# An antibody Fv against an OmpR/PhoB-type domain

The starting design was an Fv set against the N-terminal loop and C-terminal helix of an OmpR/PhoB-type domain-containing protein from Nitrobacteraceae. All structures and outcomes here were computed by a model, not measured.

Target: MSVDLLLPNEWAVRGAQRDVVAAFLDAPGGALSYPDLAALICPTAKPKSQIVIARRHVRELRAKLGHLGVAIHARWGEGYEMPAASREIIRDAIEKRLAA

Starting design: VH: EVQLEESGGGLVTPGGSLRLSCAASGYTFSKYHMSWVRQTPEKRLEWVAFIILGDDFTSYPDTVKGRFTISRDDAKNTLYLQMSSLQSEDTAMYYCTRHEGHSIAYWGRGTTLTVSS VL: QAVVTQESALTTSPGETVTLTCRSSTGAVTERNYANWVQEKPDHLFTGLIGANNKRFAGVPVRFSGSLIGGKAALTITGAQTEDEAIYFCALQHYVRTVFGGGTKLTVL

Backbone model:
Amino acid sequence: MSVDLLLPNEWAVRGAQRDVVAAFLDAPGGALSYPDLAALICPTAKPKSQIVIARRHVRELRAKLGHLGVAIHARWGEGYEMPAASREIIRDAIEKRLAA
Amino acid sequence: EVQLEESGGGLVTPGGSLRLSCAASGYTFSKYHMSWVRQTPEKRLEWVAFIILGDDFTSYPDTVKGRFTISRDDAKNTLYLQMSSLQSEDTAMYYCTRHEGHSIAYWGRGTTLTVSS
Amino acid sequence: QAVVTQESALTTSPGETVTLTCRSSTGAVTERNYANWVQEKPDHLFTGLIGANNKRFAGVPVRFSGSLIGGKAALTITGAQTEDEAIYFCALQHYVRTVFGGGTKLTVL
């Protein structure tokens, strides 16, 4: 189930956070629920833990990617959304590495 | 003239291991991504491993992840595929391939792996 | 996982134009799928024809062209020749992952 994204090394997105980025790229509308995010990271997490896990990983991703113009927006009571423009920034970076 | 020559195929029992090699010539080996692709007896083509130029990034489909390891030795112009825990479904002709950017461009002649009791 | 679908077989005649198509179960084929076309001839001889949707590899005859049409990748052979009788595979990429179609057997009579 793990996804092998070739992200720029300087972004320091590793492990489960690569899977989270891949999930945002593949999700319809760039939207992931709290259970979606938790399933990538800790499949057995209880509902309250799912929210905490999701918040922590999104906080870390915002810190790593925000300077690139990548945003991750909260969806009240549901989870998170990565806008289309942000997803294109990531796709462009991956494709640049593969084009070399 | 780009040339890719696979070797190391053979007959293996289920659960066994085997290492494939691919000798490359006619180009600057270190400047290209490489892949292994197999053709099954049903004539389906399946990508089984990818390795990037200039880095240790590798990628595998779920069907072989954890059992196959692609590697390269740029000094020897050689690509490798280490296979373990082999299953009957791994029986195929295995091809060494060289990319041009995103696309697979050059193919070797292939080496046959048969996994049978 | 995406399923890539091609015509199983097509028949053409020398001098005719024929188009092979390649579609994805996940939606329209786009430039980001970097469509790749490969020819297989007897004795397991694979020759790359087209990469990055429309780029002919070195040495490939100009009668072979690649395009994206109607949400599919297409390989067009303009003025088919008898030696073009072969199996043609397309491949579509999702990042580093490559998915091959089932192949189209082209007969030239």

HC and LC mark the binder's heavy and light chains, each numbered sequentially. HC F57 lay across target D4, L5 and L6, while HC H33, F50 and H102 gathered around target L98. LC R32 and Y34 met target E95, and LC Y95 rested against target L5, L25 and I94.

## The helix face and neighbouring loop

The first candidate swapped in T to N at HC position 58 and R to K at LC position 32, and was predicted to bind more weakly. HC T58 had only grazed target D4, whereas LC R32 formed salt bridges with target E88, D92 and E95. Lysine may not span that cluster as well, but no reliable pose emerged to check.

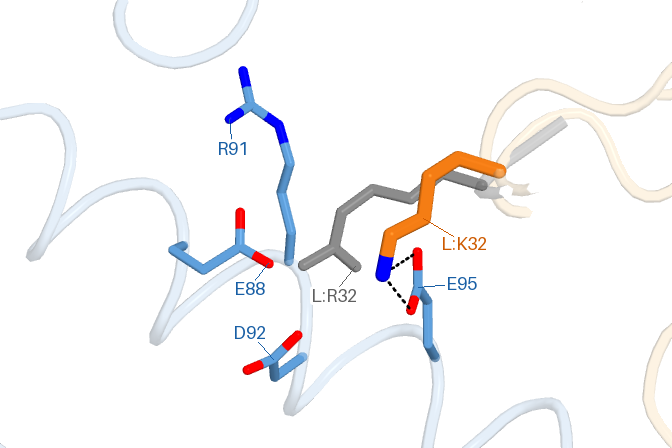
R to K at LC position 32 beside target E88, D92 and E95, with the old side chain gray, the new one orange and the target blue. These views use one predicted model apiece and draw its polar contacts as dashes; some don't hold up in repeat predictions, and the text doesn't count them.

With F to V at HC position 57 and the same R to K at LC position 32, the modelled grip was again weaker and the pose uncertain. Valine would cover less of target D4, L5 and L6, though either substitution could have been responsible.

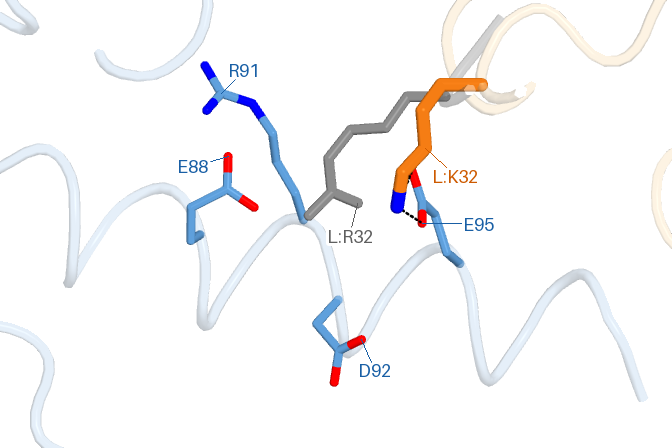
R to K at LC position 32 near target E88, R91, D92 and E95.

Applied to the parent sequence, H to L at HC position 33 and Y to F at LC position 34 strongly disfavored predicted binding. There was no dependable pose. Both removed a hydrogen-bonding group: the histidine had bonded to the backbone of target L98, and the tyrosine to target E95.

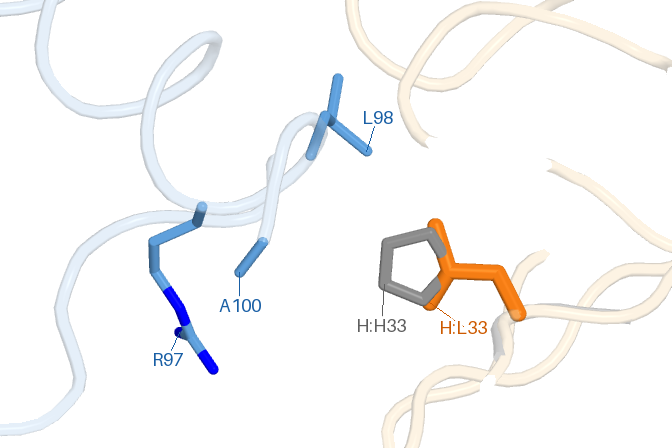
H to L at HC position 33 by target R97, L98 and A100.

For R to H at LC position 32 and Y to H at LC position 95, the model expected binding to fall. LC H32 replaced the salt bridges with hydrogen bonds to target E88 and E95. LC H95 gained a bond to target D26 but lost target I94 and R91, so the smaller, more polar ring probably suited this largely hydrophobic patch less well.

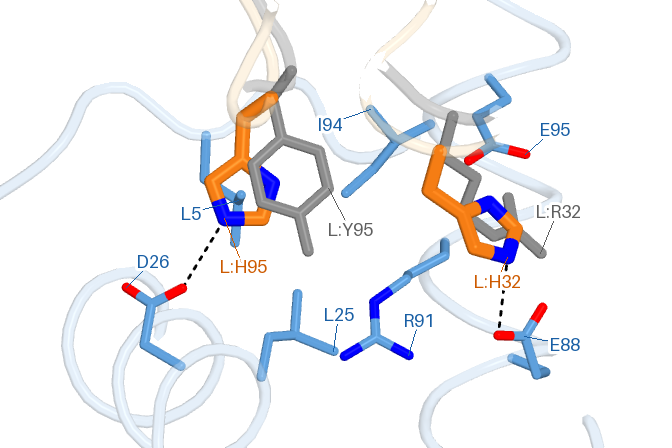
Y to H at LC position 95 and R to H at LC position 32, with target L5, L25, R91, I94 and E95.

Pairing R to H at LC position 32 with V to S at LC position 96 gave a stronger predicted binder, which became the parent sequence. LC H32 packed against and hydrogen-bonded to both target R91 and E95, perhaps sitting more comfortably beside R91 than another arginine had. LC S96 only brushed target L98, where valine had packed, and HC D55 lost its links to target N9 and R97. The contacts did not fully explain the gain.

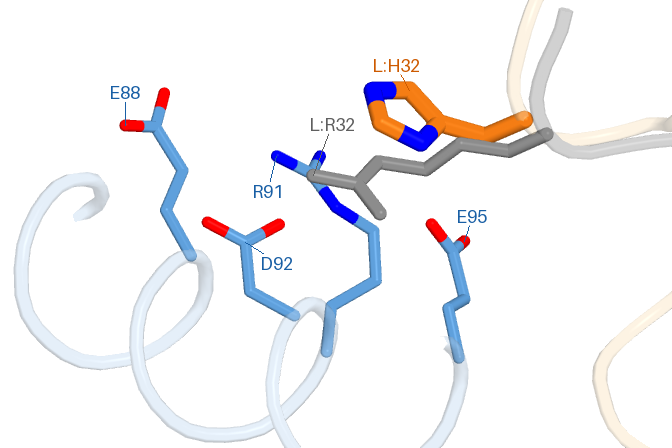
R to H at LC position 32 against target R91 and E95.

With T to V at HC position 58, S to G at HC position 59 and Y to K at LC position 34, the target was held much more weakly in the model. LC K34 made a salt bridge to target E95, but the ring's packing there vanished, and HC H102 lost E95 too. HC V58 still skimmed target D4, while HC G59 and K65 let go of it. The new charge pair apparently could not compensate.

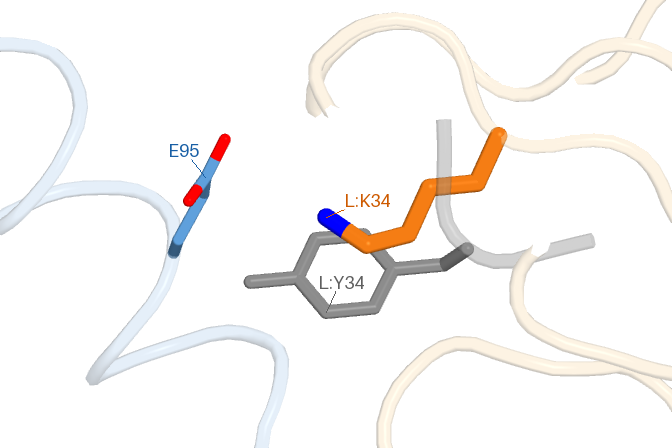
Y to K at LC position 34 next to target E95.

Y to F at LC position 34 with F to L at LC position 57 favored predicted binding, and both were carried forward. LC F34 kept its packing on target E95 without the hydroxyl, and HC H33 gained contact with target A100. LC position 57 had no steady target contact either way, so the reason for the gain was unclear. The result did suggest that losing HC H33 had been the earlier problem.

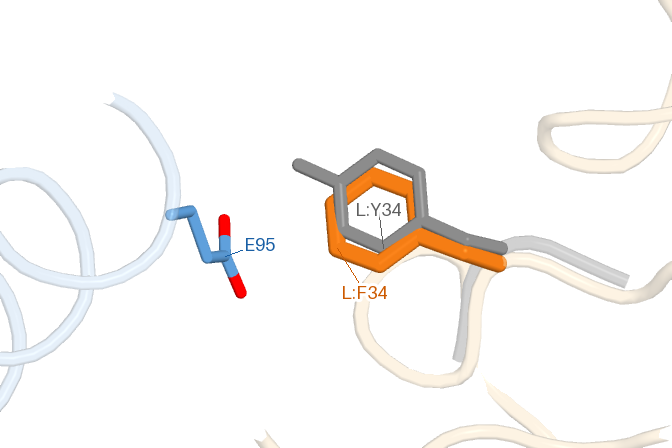
Y to F at LC position 34 alongside target E95.

## The L5, L25 and I94 patch and its surroundings

For L to F at HC position 53 and Y to G at LC position 95, the model expected a steep drop. Both HC side chains packed on target A100. Glycine, however, gave up the tyrosine's packing on target L5, L25, R91 and I94, likely leaving that patch uncovered.

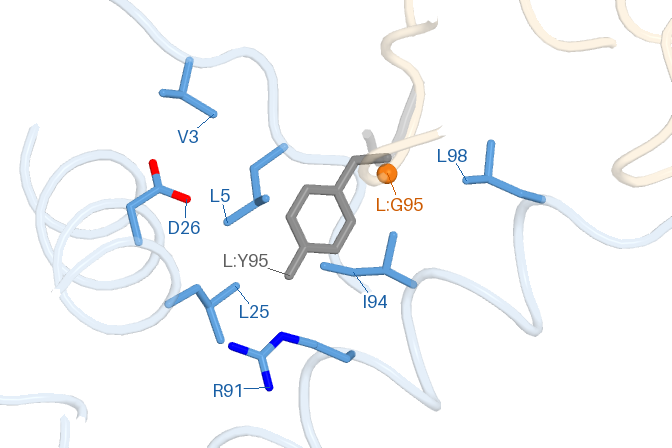
Y to G at LC position 95 among target L5, L25, R91 and I94.

Swapping in F to W at HC position 57, F to L at LC position 34 and H to I at LC position 94 produced a far weaker predicted binder. No trustworthy pose separated their effects. Tryptophan may have crowded the target's N-terminal loop, leucine lacked a ring for target E95, and isoleucine could not replace histidine's hydrogen bond to target D26.

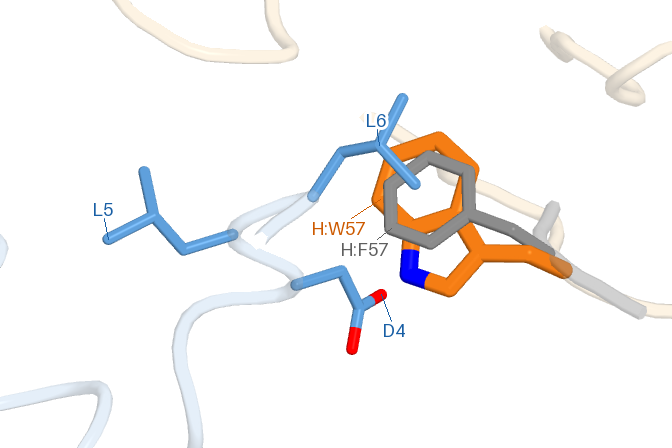
F to W at HC position 57 by target D4, L5 and L6.

With K to F at HC position 31, S to W at LC position 96 and R to Y at LC position 97, the computed hold was much looser. LC W96 reached target V3 and L5, while the other two lost their faint contacts. HC H33 came away from target R97, L98 and A100, suggesting that the added bulk had shifted the Fv on the helix.

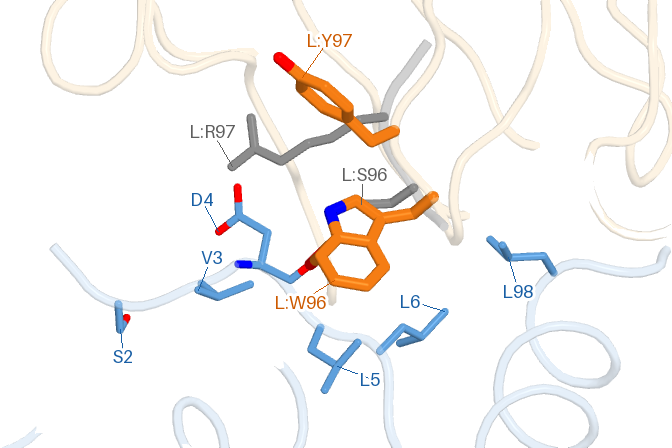
S to W at LC position 96 and R to Y at LC position 97, near target V3, D4 and L5.

Applied together, G to L at HC position 101 and Y to S at LC position 95 sharply disfavored predicted binding. HC L101 merely grazed target A99. LC S95 only skimmed the patch that tyrosine had filled, and LC H94 lost target D26. As with glycine, a small side chain seemed inadequate here.

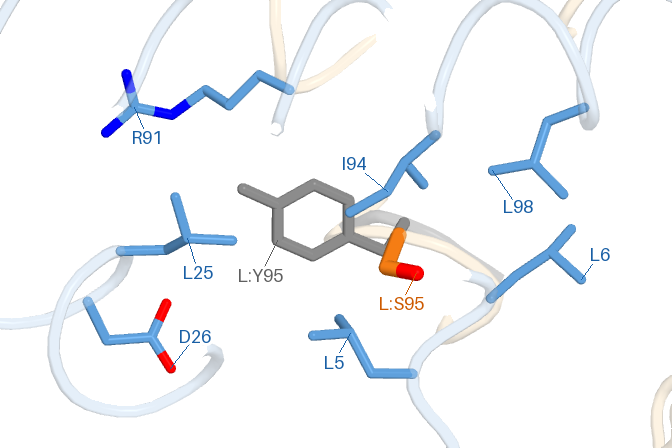
Y to S at LC position 95 facing target L5, L25 and I94.

For D to T at HC position 56 and F to Y at HC position 57, the model expected weaker binding. Threonine dropped light contacts with target N9 and R97, and tyrosine kept target L6 but lost D4 and L5. The extra hydroxyl may have prevented the ring from settling along the loop.

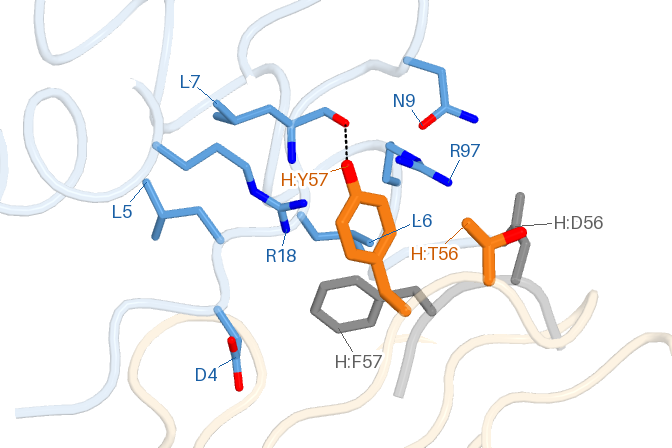
F to Y at HC position 57 and D to T at HC position 56, with target D4, L5, L6, N9 and R97.

Swapping in Y to L at HC position 32, E to K at HC position 100 and Y to F at LC position 95 weakened predicted binding. LC F95 retained target L5, L25 and I94 but not R91, and HC F57 slipped off target L5. The two substituted HC positions had little or no target contact, so any harm from them was presumably indirect.

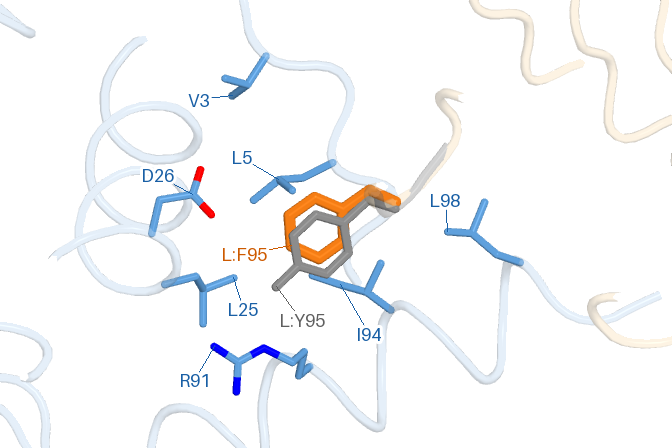
Y to F at LC position 95 beside target L5, L25, R91 and I94.

## The helix tip and polar rim

With H to F at HC position 33 and S to K at LC position 96, the target was predicted to be held far more weakly, in no well-defined pose. The histidine had hydrogen-bonded to the backbone of target R97 and L98, which phenylalanine's ring cannot do. The long, charged lysine may also have contributed.

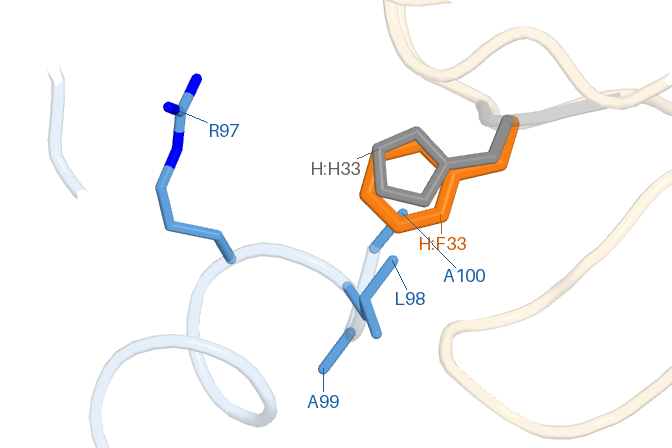
H to F at HC position 33, laid onto the parent's pose near target R97, L98 and A100.

F to R at HC position 57, G to N at HC position 101 and R to Y at LC position 97 strongly disfavored computed binding. HC R57 traded the ring's packing for hydrogen bonds to target N9 and the L5 and L7 backbone, bringing its positive charge close to target R97, probably at a cost. HC N101 touched the helix tip only lightly, and LC Y97 packed on target V3.

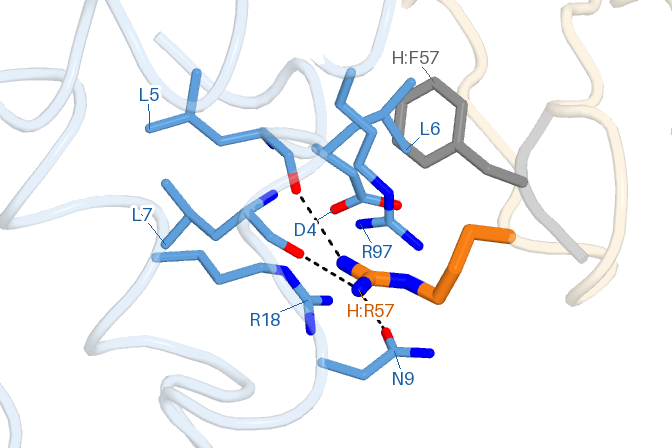
F to R at HC position 57 near target L5, L7, N9 and R97.

For L to F at HC position 53, H to R at LC position 94 and Y to F at LC position 95, the model expected binding to rise, and all three were kept. LC R94 turned a hydrogen bond with target D26 into a salt bridge and also bonded to the backbone of target L25. LC F95 preserved the tyrosine's packing, HC F53 stayed on target A100, and HC D55 regained target N9 and R97. The arginine was a plausible contributor, though it was never tested alone.

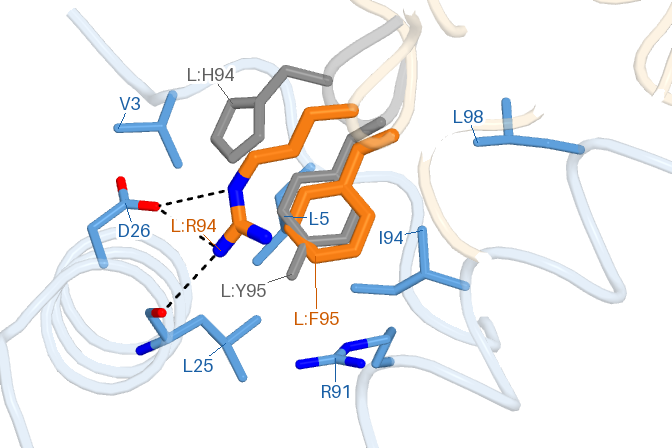
Y to F at LC position 95 and H to R at LC position 94, against target L5, L25, D26 and I94.

## The whole interface

That candidate was the best overall, with a confidently modelled interface and far better predicted binding than the start. It carried HC F53 and LC H32, F34, L57, R94, F95 and S96.

Final design: VH: EVQLEESGGGLVTPGGSLRLSCAASGYTFSKYHMSWVRQTPEKRLEWVAFIIFGDDFTSYPDTVKGRFTISRDDAKNTLYLQMSSLQSEDTAMYYCTRHEGHSIAYWGRGTTLTVSS VL: QAVVTQESALTTSPGETVTLTCRSSTGAVTEHNFANWVQEKPDHLFTGLIGANNKRLAGVPVRFSGSLIGGKAALTITGAQTEDEAIYFCALQRFSRTVFGGGTKLTVL

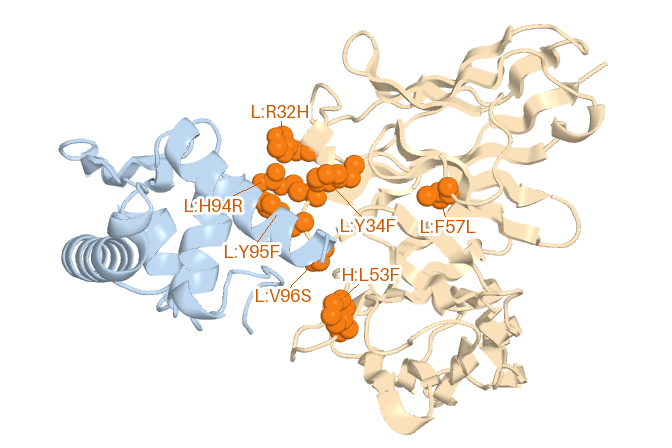
The final complex, with the target pale blue, the binder pale orange and side chains that differ from the start as orange spheres.

Every candidate combined substitutions, so individual preferences remain inferences. The predictions favored phenylalanine or tyrosine at LC position 95 over target L5, L25 and I94, and phenylalanine at HC position 57 along target D4 to L6. Along the helix, they favored HC H33 bonding to the backbone, HC F50 and H102 around target L98, and LC H32 and F34 against target E95. At the rim, the best design paired LC R94 with target D26, HC D55 with target R97 and HC K65 with target D4.

The predictions argued against small residues at LC position 95, nonpolar replacements for HC H33, bulky residues at LC position 96, and trading aromatic packing for charge at HC position 57 or LC position 34.